Side-chain changes in a nanobody directed at a bacterial methyltransferase

The target was 5-methyltetrahydrofolate--homocysteine methyltransferase from Desulfosporosinus sp. I2, possibly a single domain of it, and the binder was a nanobody. All structures and binding outcomes were computational estimates, and none was measured.

Target sequence: MIIVGELINSTRKAIAKAIEEKDKAYLQDLTRQQAEAGAHYIDVNGASGGDELENVKWLVELIQEVIDVPLCIDSPNPQALKVGLELCSKKPMINSISAEPERWELVLPLVEQYKSKVIILCMDDKGMPESIEDRFESLIS

Starting nanobody: QVQLVESGGGLVQAGGSLRLSCAASGFTFDFYILAWYRQAPGKEREWVAAILTIANIIKYADSVKGRFTISRDNAKNTVYLQMNSLKPEDTAVYYCYVFDGNKYWGQGTQVTVSA

Predicted structure:
């Protein structure tokens, strides 16, 4: 079982504010809490709170200062994925691919280039009024 | 130069089966994606089944899950689509697709499922 800590996600108001204000200590404390709680990967999403490429760069750097666990780079933007992956000191993970061929074409070359892991989202079927929906999820959030 | 040739299409009654083949040539490479797409009259081309080779997984569109099976024979450099329990809604031109950083399409093979 792989546990991904997903608290550093800029769609959350507190995280977006911390990024905008460069509140490094707050984000590093959250990082340590996730690692201490048993996260195998720390997810990093810098899409909100300013320039995504600069956010991802800053977040990856500050997170790696305080933990030894590898990172999961989480972005809809392939340039942000590449910036984050380039900075990872350990074998990274990419969040994610699903049933969208355009996303497969963007992400699979990156998986090969950076020797990363990748989260694969699974959906059971379109009959979902009574169907079971499967997905990969972290225990820490 | 990459060439993809589909075969195995035709006319079949609902509930029947067909097996499509896609023979690939001109490759010396690793694929990221091997897939079948289809396009029905008046509709957009849609993916049906795919092998995501580096991720080592297979994906199916919801409309064909449990009925269609994608497979490959590495020795023959051929991709297959086994289509069972065919429905009139499966009537389309079926295209073989390969992605290695560049996109390659076959010419397509017609599948017609009669009621």
């Amino acid at each position: 079982m792989i546990i991904v800590g997903e608290l550093i996600n800029s769609t959350r108001k507190a995280i977006a504010k911390a990024i905008e204000e460069k509140d490094k200590a707050y984000l590093q404390d959250l990082t340590r809490q996730q690692a201490e709680a048993g996260a195998h990967y720390i997810d990093v999403n810098g899409a909100s709170g300013g320039d995504e490429l600069e956010n991802v760069k800053w977040l990856v750097e500050l997170i790696q200062e305080v933990i030894d666990v590898p990172l999961c780079i989480d972005s809809p933007n392939p340039q942000a994925l590449k910036v984050g992956l380039e900075l990872c000191s350990k074998k990274p993970m990419i969040n994610s691919i699903s049933a969208e061929p355009e996303r497969w074409e963007l992400v699979l070359p990156l998986v090969e280039q950076y020797k990363s892991k990748v989260i694969i989202l699974c959906m059971d079927d379109k009959g979902m009024p009574e169907s079971i929906e499967d997905r990969f999820e972290s225990l820490i959030s | 130069q990459v060439q993809l040739v589909e075969s195995g299409g035709g006319l079949v009654q609902a509930g029947g089966s067909l097996r499509l083949s896609c023979a690939a040539s001109g490759f010396t490479f690793d694929f990221y994606i091997l897939a079948w797409y289809r396009q029905a009259p008046g509709k957009e081309r849609e993916w049906v089944a795919a092998i995501l080779t580096i991720a080592n997984i297979i994906k199916y569109a919801d409309s064909v899950k449990g009925r269609f099976t994608i497979s490959r024979d590495n020795a023959k450099n051929t991709v297959y689509l086994q289509m069972n329990s065919l429905k009139p809604e499966d009537t389309a031109v079926y295209y073989c697709y390969v992605f290695d950083g560049n996109k390659y399409w076959g010419q397509g093979t017609q599948v017609t499922v009669s009621a």

The site comprised a helical stretch of the target, where Trp104, Leu108 and Pro109 lay beside the acidic Glu105 and Glu112, and loops bearing Ala99, Val118 and Ile120. The nanobody met it with all three complementarity-determining regions (CDRs) and its framework residue Trp47. Numbering is sequential along each chain and follows no antibody scheme. Every change was made in the nanobody, and each mutant was compared with its parent, the best design up to that point.

1. Leucine in place of Tyr32, in CDR1, left predicted binding about level, and the parent was retained. Leucine still lay against target Leu108, Pro109 and Glu112 but could not make the tyrosine's hydrogen bond to Glu112. That bond appeared dispensable, although small rearrangements at binder Ile54 and Phe99 may have compensated.

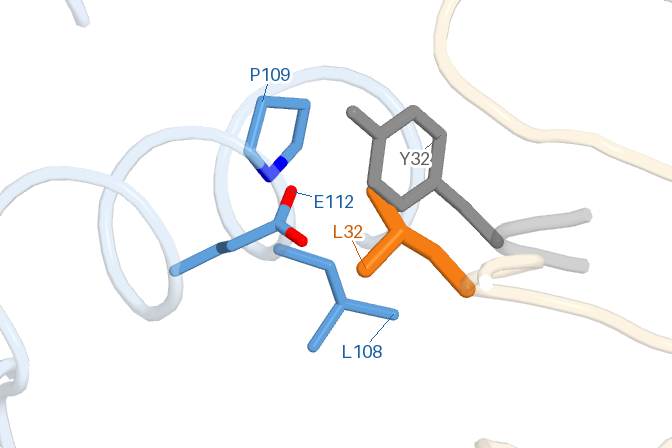
Leucine (orange) in place of Tyr32 (gray), with target Leu108, Pro109 and Glu112 (blue). Here and below, any dashes link polar atoms that lie close in one sampled model; a bond that most other predictions lack is treated as absent in the text.

2. Phenylalanine in place of Leu52, in CDR2, gave a far poorer predicted binder. The leucine had rested on target Trp104 and Leu108, whereas the mutant could not be placed reliably. A rigid ring was probably too bulky for that space.

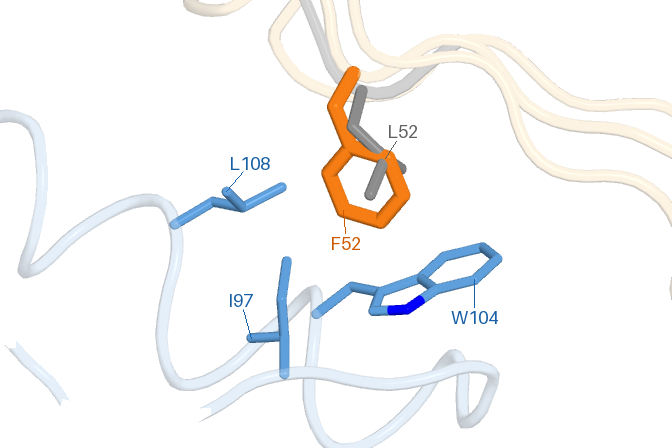
Phenylalanine in place of Leu52, overlaid on the parent's pose near target Trp104 and Leu108.

3. Phenylalanine in place of Tyr32, valine in place of Ile54 (CDR2) and arginine in place of Tyr97 (CDR3) were together strongly disfavored by the calculation. The first two positions had touched target Glu112, and Tyr97 had hydrogen-bonded to target Glu105. Although arginine can pair with glutamate, no dependable complex emerged, and no single change could be blamed.

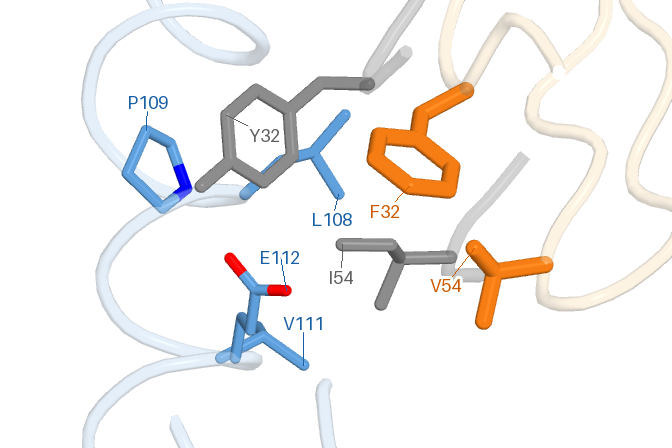
Phenylalanine and valine in place of Tyr32 and Ile54, overlaid near target Leu108 and Glu112.

4. With valine in place of Ala55 (CDR2), arginine in place of Tyr97 and tyrosine in place of Phe99 (CDR3), predicted binding fell sharply. Ala55 had only grazed target Leu108 and Ile120, while both aromatic residues had engaged target Glu105. The mutant's orientation was uncertain, so disruption around that glutamate remained only a possible cause.

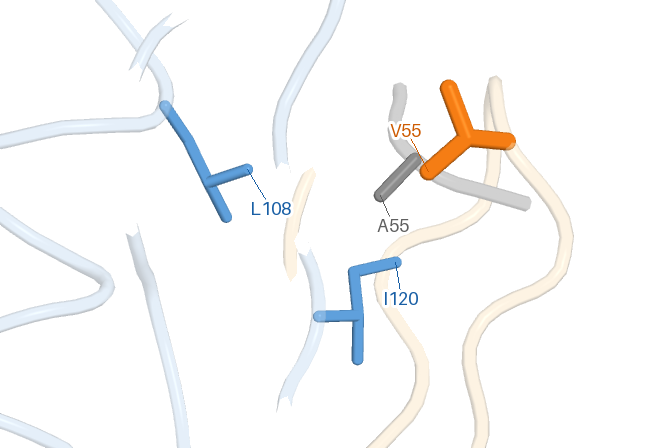
Valine in place of Ala55, overlaid near target Leu108 and Ile120.

5. Methionine in place of Ile33 (CDR1), with valine in place of both Leu52 and Ala55, produced a much poorer predicted binder. Ile33 and Leu52 had both leaned on target Trp104. Lengthening one and shortening the other may have spoiled that fit, but there was no trustworthy model of the new contacts.

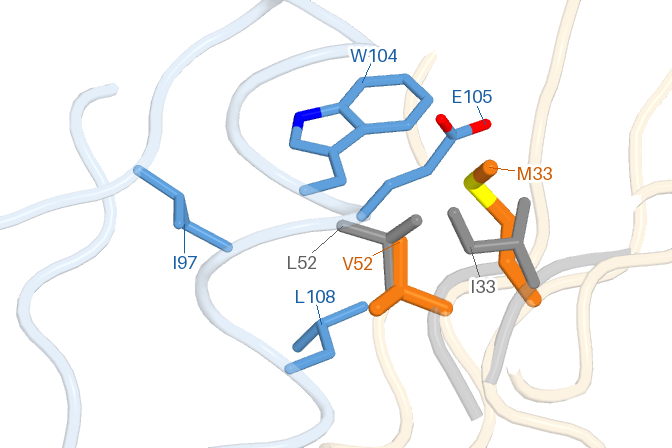
Methionine and valine in place of Ile33 and Leu52, overlaid near target Trp104, Glu105 and Leu108.

6. Leucine in place of Tyr32, with phenylalanine in place of Ile57 and isoleucine in place of Lys59 in CDR2, gave a better predicted binder, which became the parent. Ile59 gave up the lysine's hydrogen bond to the backbone of target Leu121, but kept target Trp104 and added Ala99. Phe57 stayed on target Ile120, Leu32 lay against target Pro109 and Glu112, and binder Ile54 newly reached target Leu108 and Val111. Nonpolar packing plausibly outweighed the lost hydrogen bonds, though the credit belonged to the set.

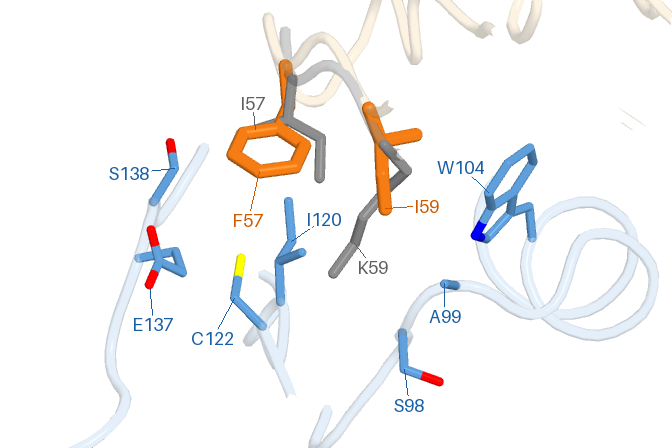
Isoleucine and phenylalanine in place of Lys59 and Ile57, with target Ala99, Trp104 and Ile120.

7. Leucine in place of Tyr97 was heavily disfavored by the calculation. An aliphatic side chain could not supply the hydrogen bond to target Glu105, and the nanobody had no well-defined placement, suggesting that the tyrosine helped to anchor it.

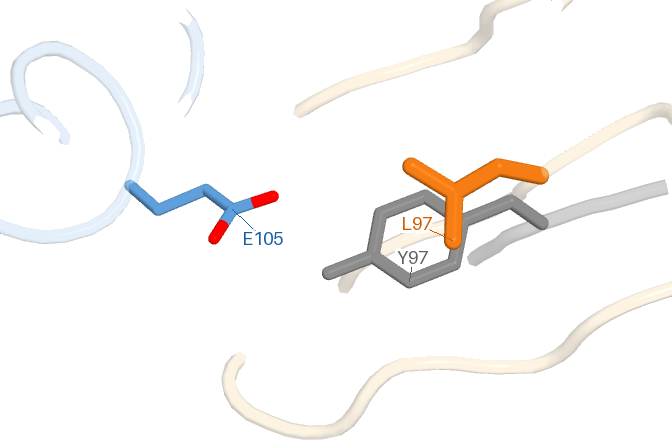
Leucine in place of Tyr97, with target Glu105.

8. The mutant with asparagine in place of Phe57, leucine in place of Ile59 and arginine in place of Tyr97 was a far poorer predicted binder. The former residues had met target Ile120, Ala99, Trp104 and Glu105, and their replacements could not be located with confidence. Removal of Tyr97 might alone have sufficed.

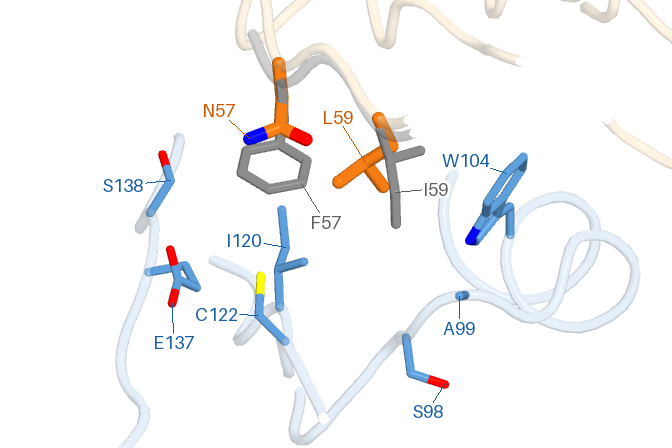
Asparagine and leucine in place of Phe57 and Ile59, overlaid near target Ala99, Trp104 and Ile120.

9. Valine in place of Leu32, lysine in place of Ile33 and tyrosine in place of Phe99 greatly weakened predicted binding. Lys33 formed a salt bridge with target Glu105 and a hydrogen bond to the backbone of target Pro101, but the nanobody shifted. Val32 made no stable contact, Tyr99 missed target Pro109, and binder Trp47 left target Ala99 and Trp104. The new polar bonds apparently did not repay the lost packing.

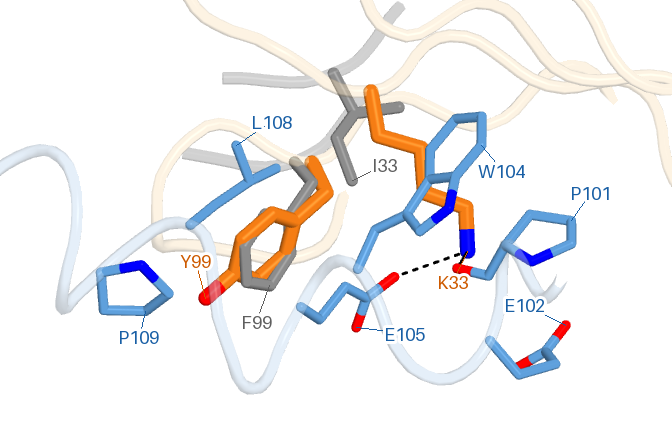
Lysine and tyrosine in place of Ile33 and Phe99, with target Pro101, Trp104 and Glu105.

10. Leucine in place of both Ile33 and Phe99, with tyrosine in place of Asn56 (CDR2), yielded a poorer predicted binder. Leu33 kept target Trp104 but lost Glu105 and Leu108, Leu99 no longer reached target Pro109, and Tyr56 merely brushed target Ser141. Thinner coverage of the helix was the likely cost.

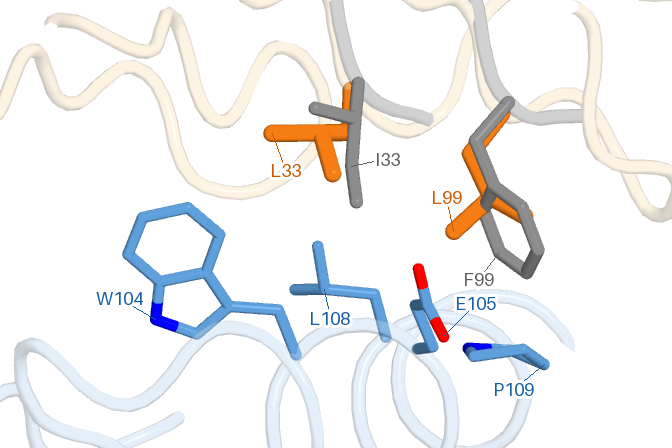
Leucine in place of Ile33 and Phe99, with target Trp104, Glu105, Leu108 and Pro109.

11. Serine in place of Ala50 (CDR2), isoleucine in place of Tyr97 and valine in place of Phe99 were strongly disfavored by the calculation. The changes put a hydroxyl where alanine had touched target Trp104 and removed both rings beside target Glu105. Without a credible pose, these effects could not be separated.

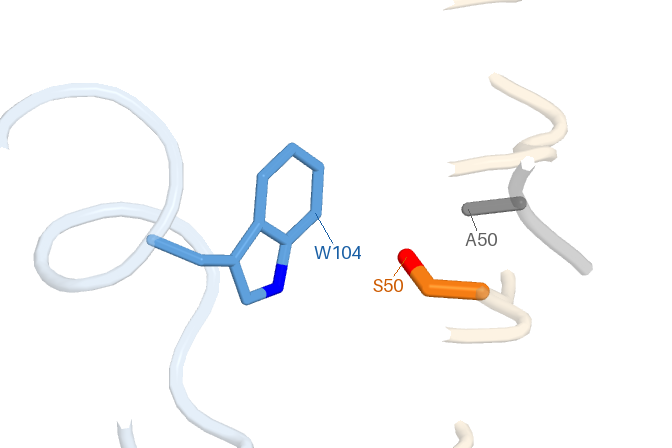
Serine in place of Ala50, with target Trp104.

12. Glutamate in place of Asp30 (CDR1), glutamine in place of Leu52 and leucine in place of Phe99 made a much poorer predicted binder, with no reliable orientation. Position 30 kept the negative charge that had lain near target Glu112. A polar amide may have been ill suited to target Trp104 and Leu108, although the loss of Phe99 could also have contributed.

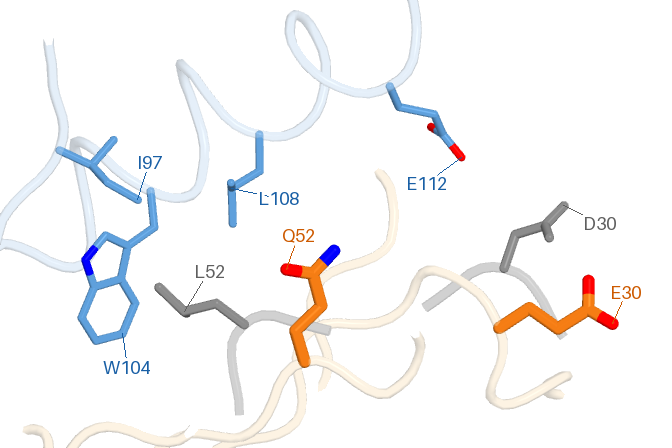
Glutamine and glutamate in place of Leu52 and Asp30, overlaid near target Trp104, Leu108 and Glu112.

13. Asparagine in place of Tyr97 lowered predicted binding. The hydrogen bond to target Glu105 disappeared and Asn97 found no lasting partner, implying that polarity without reach was insufficient. The contacts did not explain why it cost less than leucine.

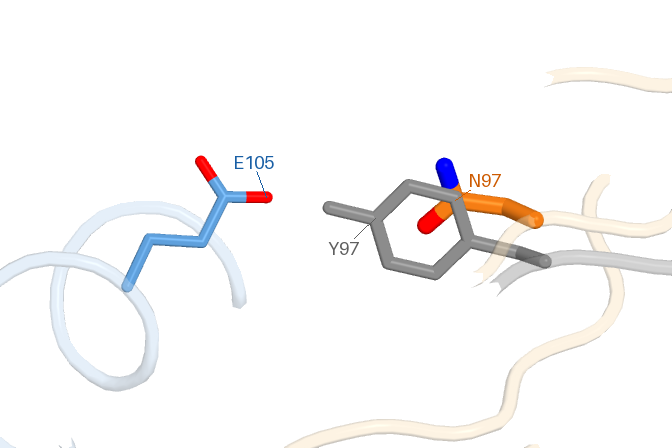
Asparagine in place of Tyr97, with target Glu105.

14. Tyrosine in place of both Ala50 and Ile59, with aspartate in place of Leu52, was severely disfavored by the calculation. Each original residue had adjoined target Trp104. Crowding and a buried charge were plausible causes, but the model was too uncertain to show either.

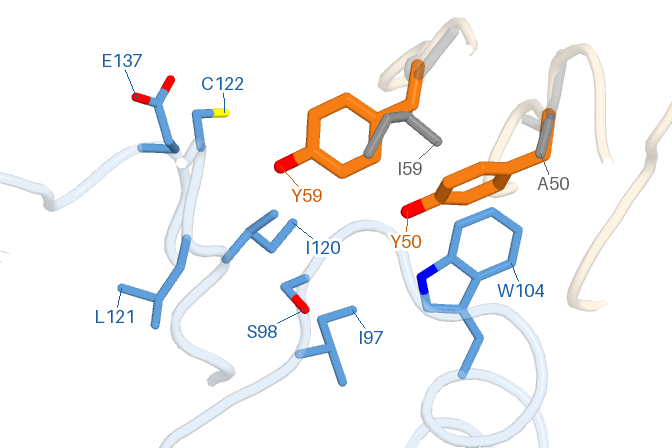
Tyrosine in place of Ile59 and Ala50, overlaid near target Ile97, Trp104 and Ile120.

15. Valine in place of Ala55, on its own, was favored by the calculation and carried forward. Alanine had scarcely reached target Val118 and Ile120, whereas valine settled against target Leu108 and Val118, probably filling a small hydrophobic gap. The same change had appeared in mutants 4 and 5, where its companions or the earlier parent may have masked its value.

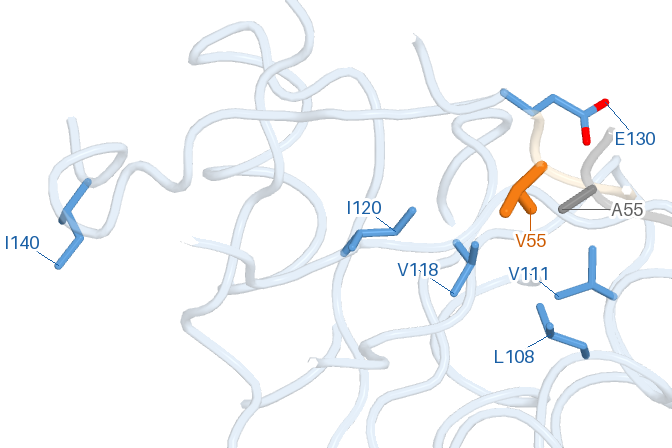
Valine in place of Ala55, with target Leu108, Val118 and Ile120.

16. Serine in place of Asp100, threonine in place of Asn102 and arginine in place of Lys103, all in CDR3, made little difference to predicted binding and were not kept. The first two positions remained without stable contacts, and arginine preserved the salt bridge to target Glu105. The nanobody moved, its Phe57 gaining target Ile132 as its Val55 lost target Leu108, perhaps an even exchange.

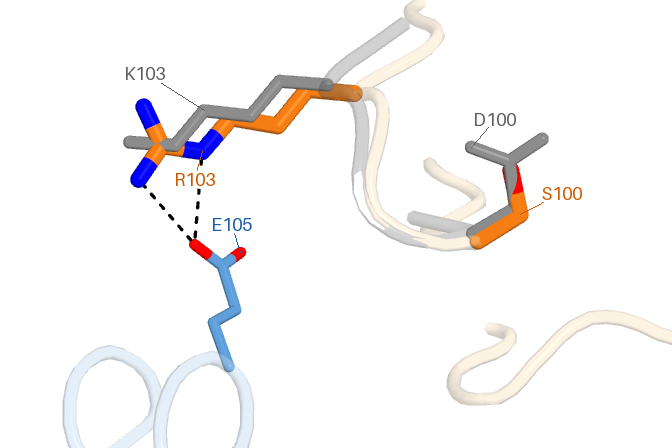
Arginine and serine in place of Lys103 and Asp100, with target Glu105.

The best design overall was mutant 15, which carried Leu32, Val55, Phe57 and Ile59. It was a far better predicted binder than the starting nanobody, and its interface was modelled with confidence.

Final nanobody: QVQLVESGGGLVQAGGSLRLSCAASGFTFDFLILAWYRQAPGKEREWVAAILTIVNFIIYADSVKGRFTISRDNAKNTVYLQMNSLKPEDTAVYYCYVFDGNKYWGQGTQVTVSA

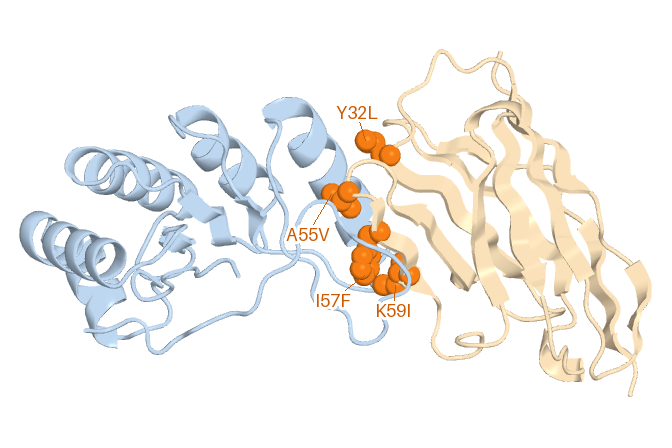
The final complex, with the target pale blue, the nanobody pale orange and the side chains that differ from the start as orange spheres.

Taken together, the predictions favored a closely fitted nonpolar surface with polar partners for target Glu105. Binder Ile33, Trp47, Ala50, Leu52 and Ile59 surrounded target Trp104, and the aliphatic Leu32, Ile54 and Val55 extended that surface over target Leu108 and its neighbors. Binder Phe57 covered target Ile120 and Cys122. Target Glu105 was best served by a long hydrogen-bond donor, Tyr97, alongside the ring of Phe99 and either lysine or arginine at position 103. The calculation disfavored shortening Tyr97 and placing phenylalanine at position 52. Less certainly, since the changes came in groups, it also disfavored replacing Phe99 or bringing charge, polarity or bulk into the binder positions around the target's tryptophan.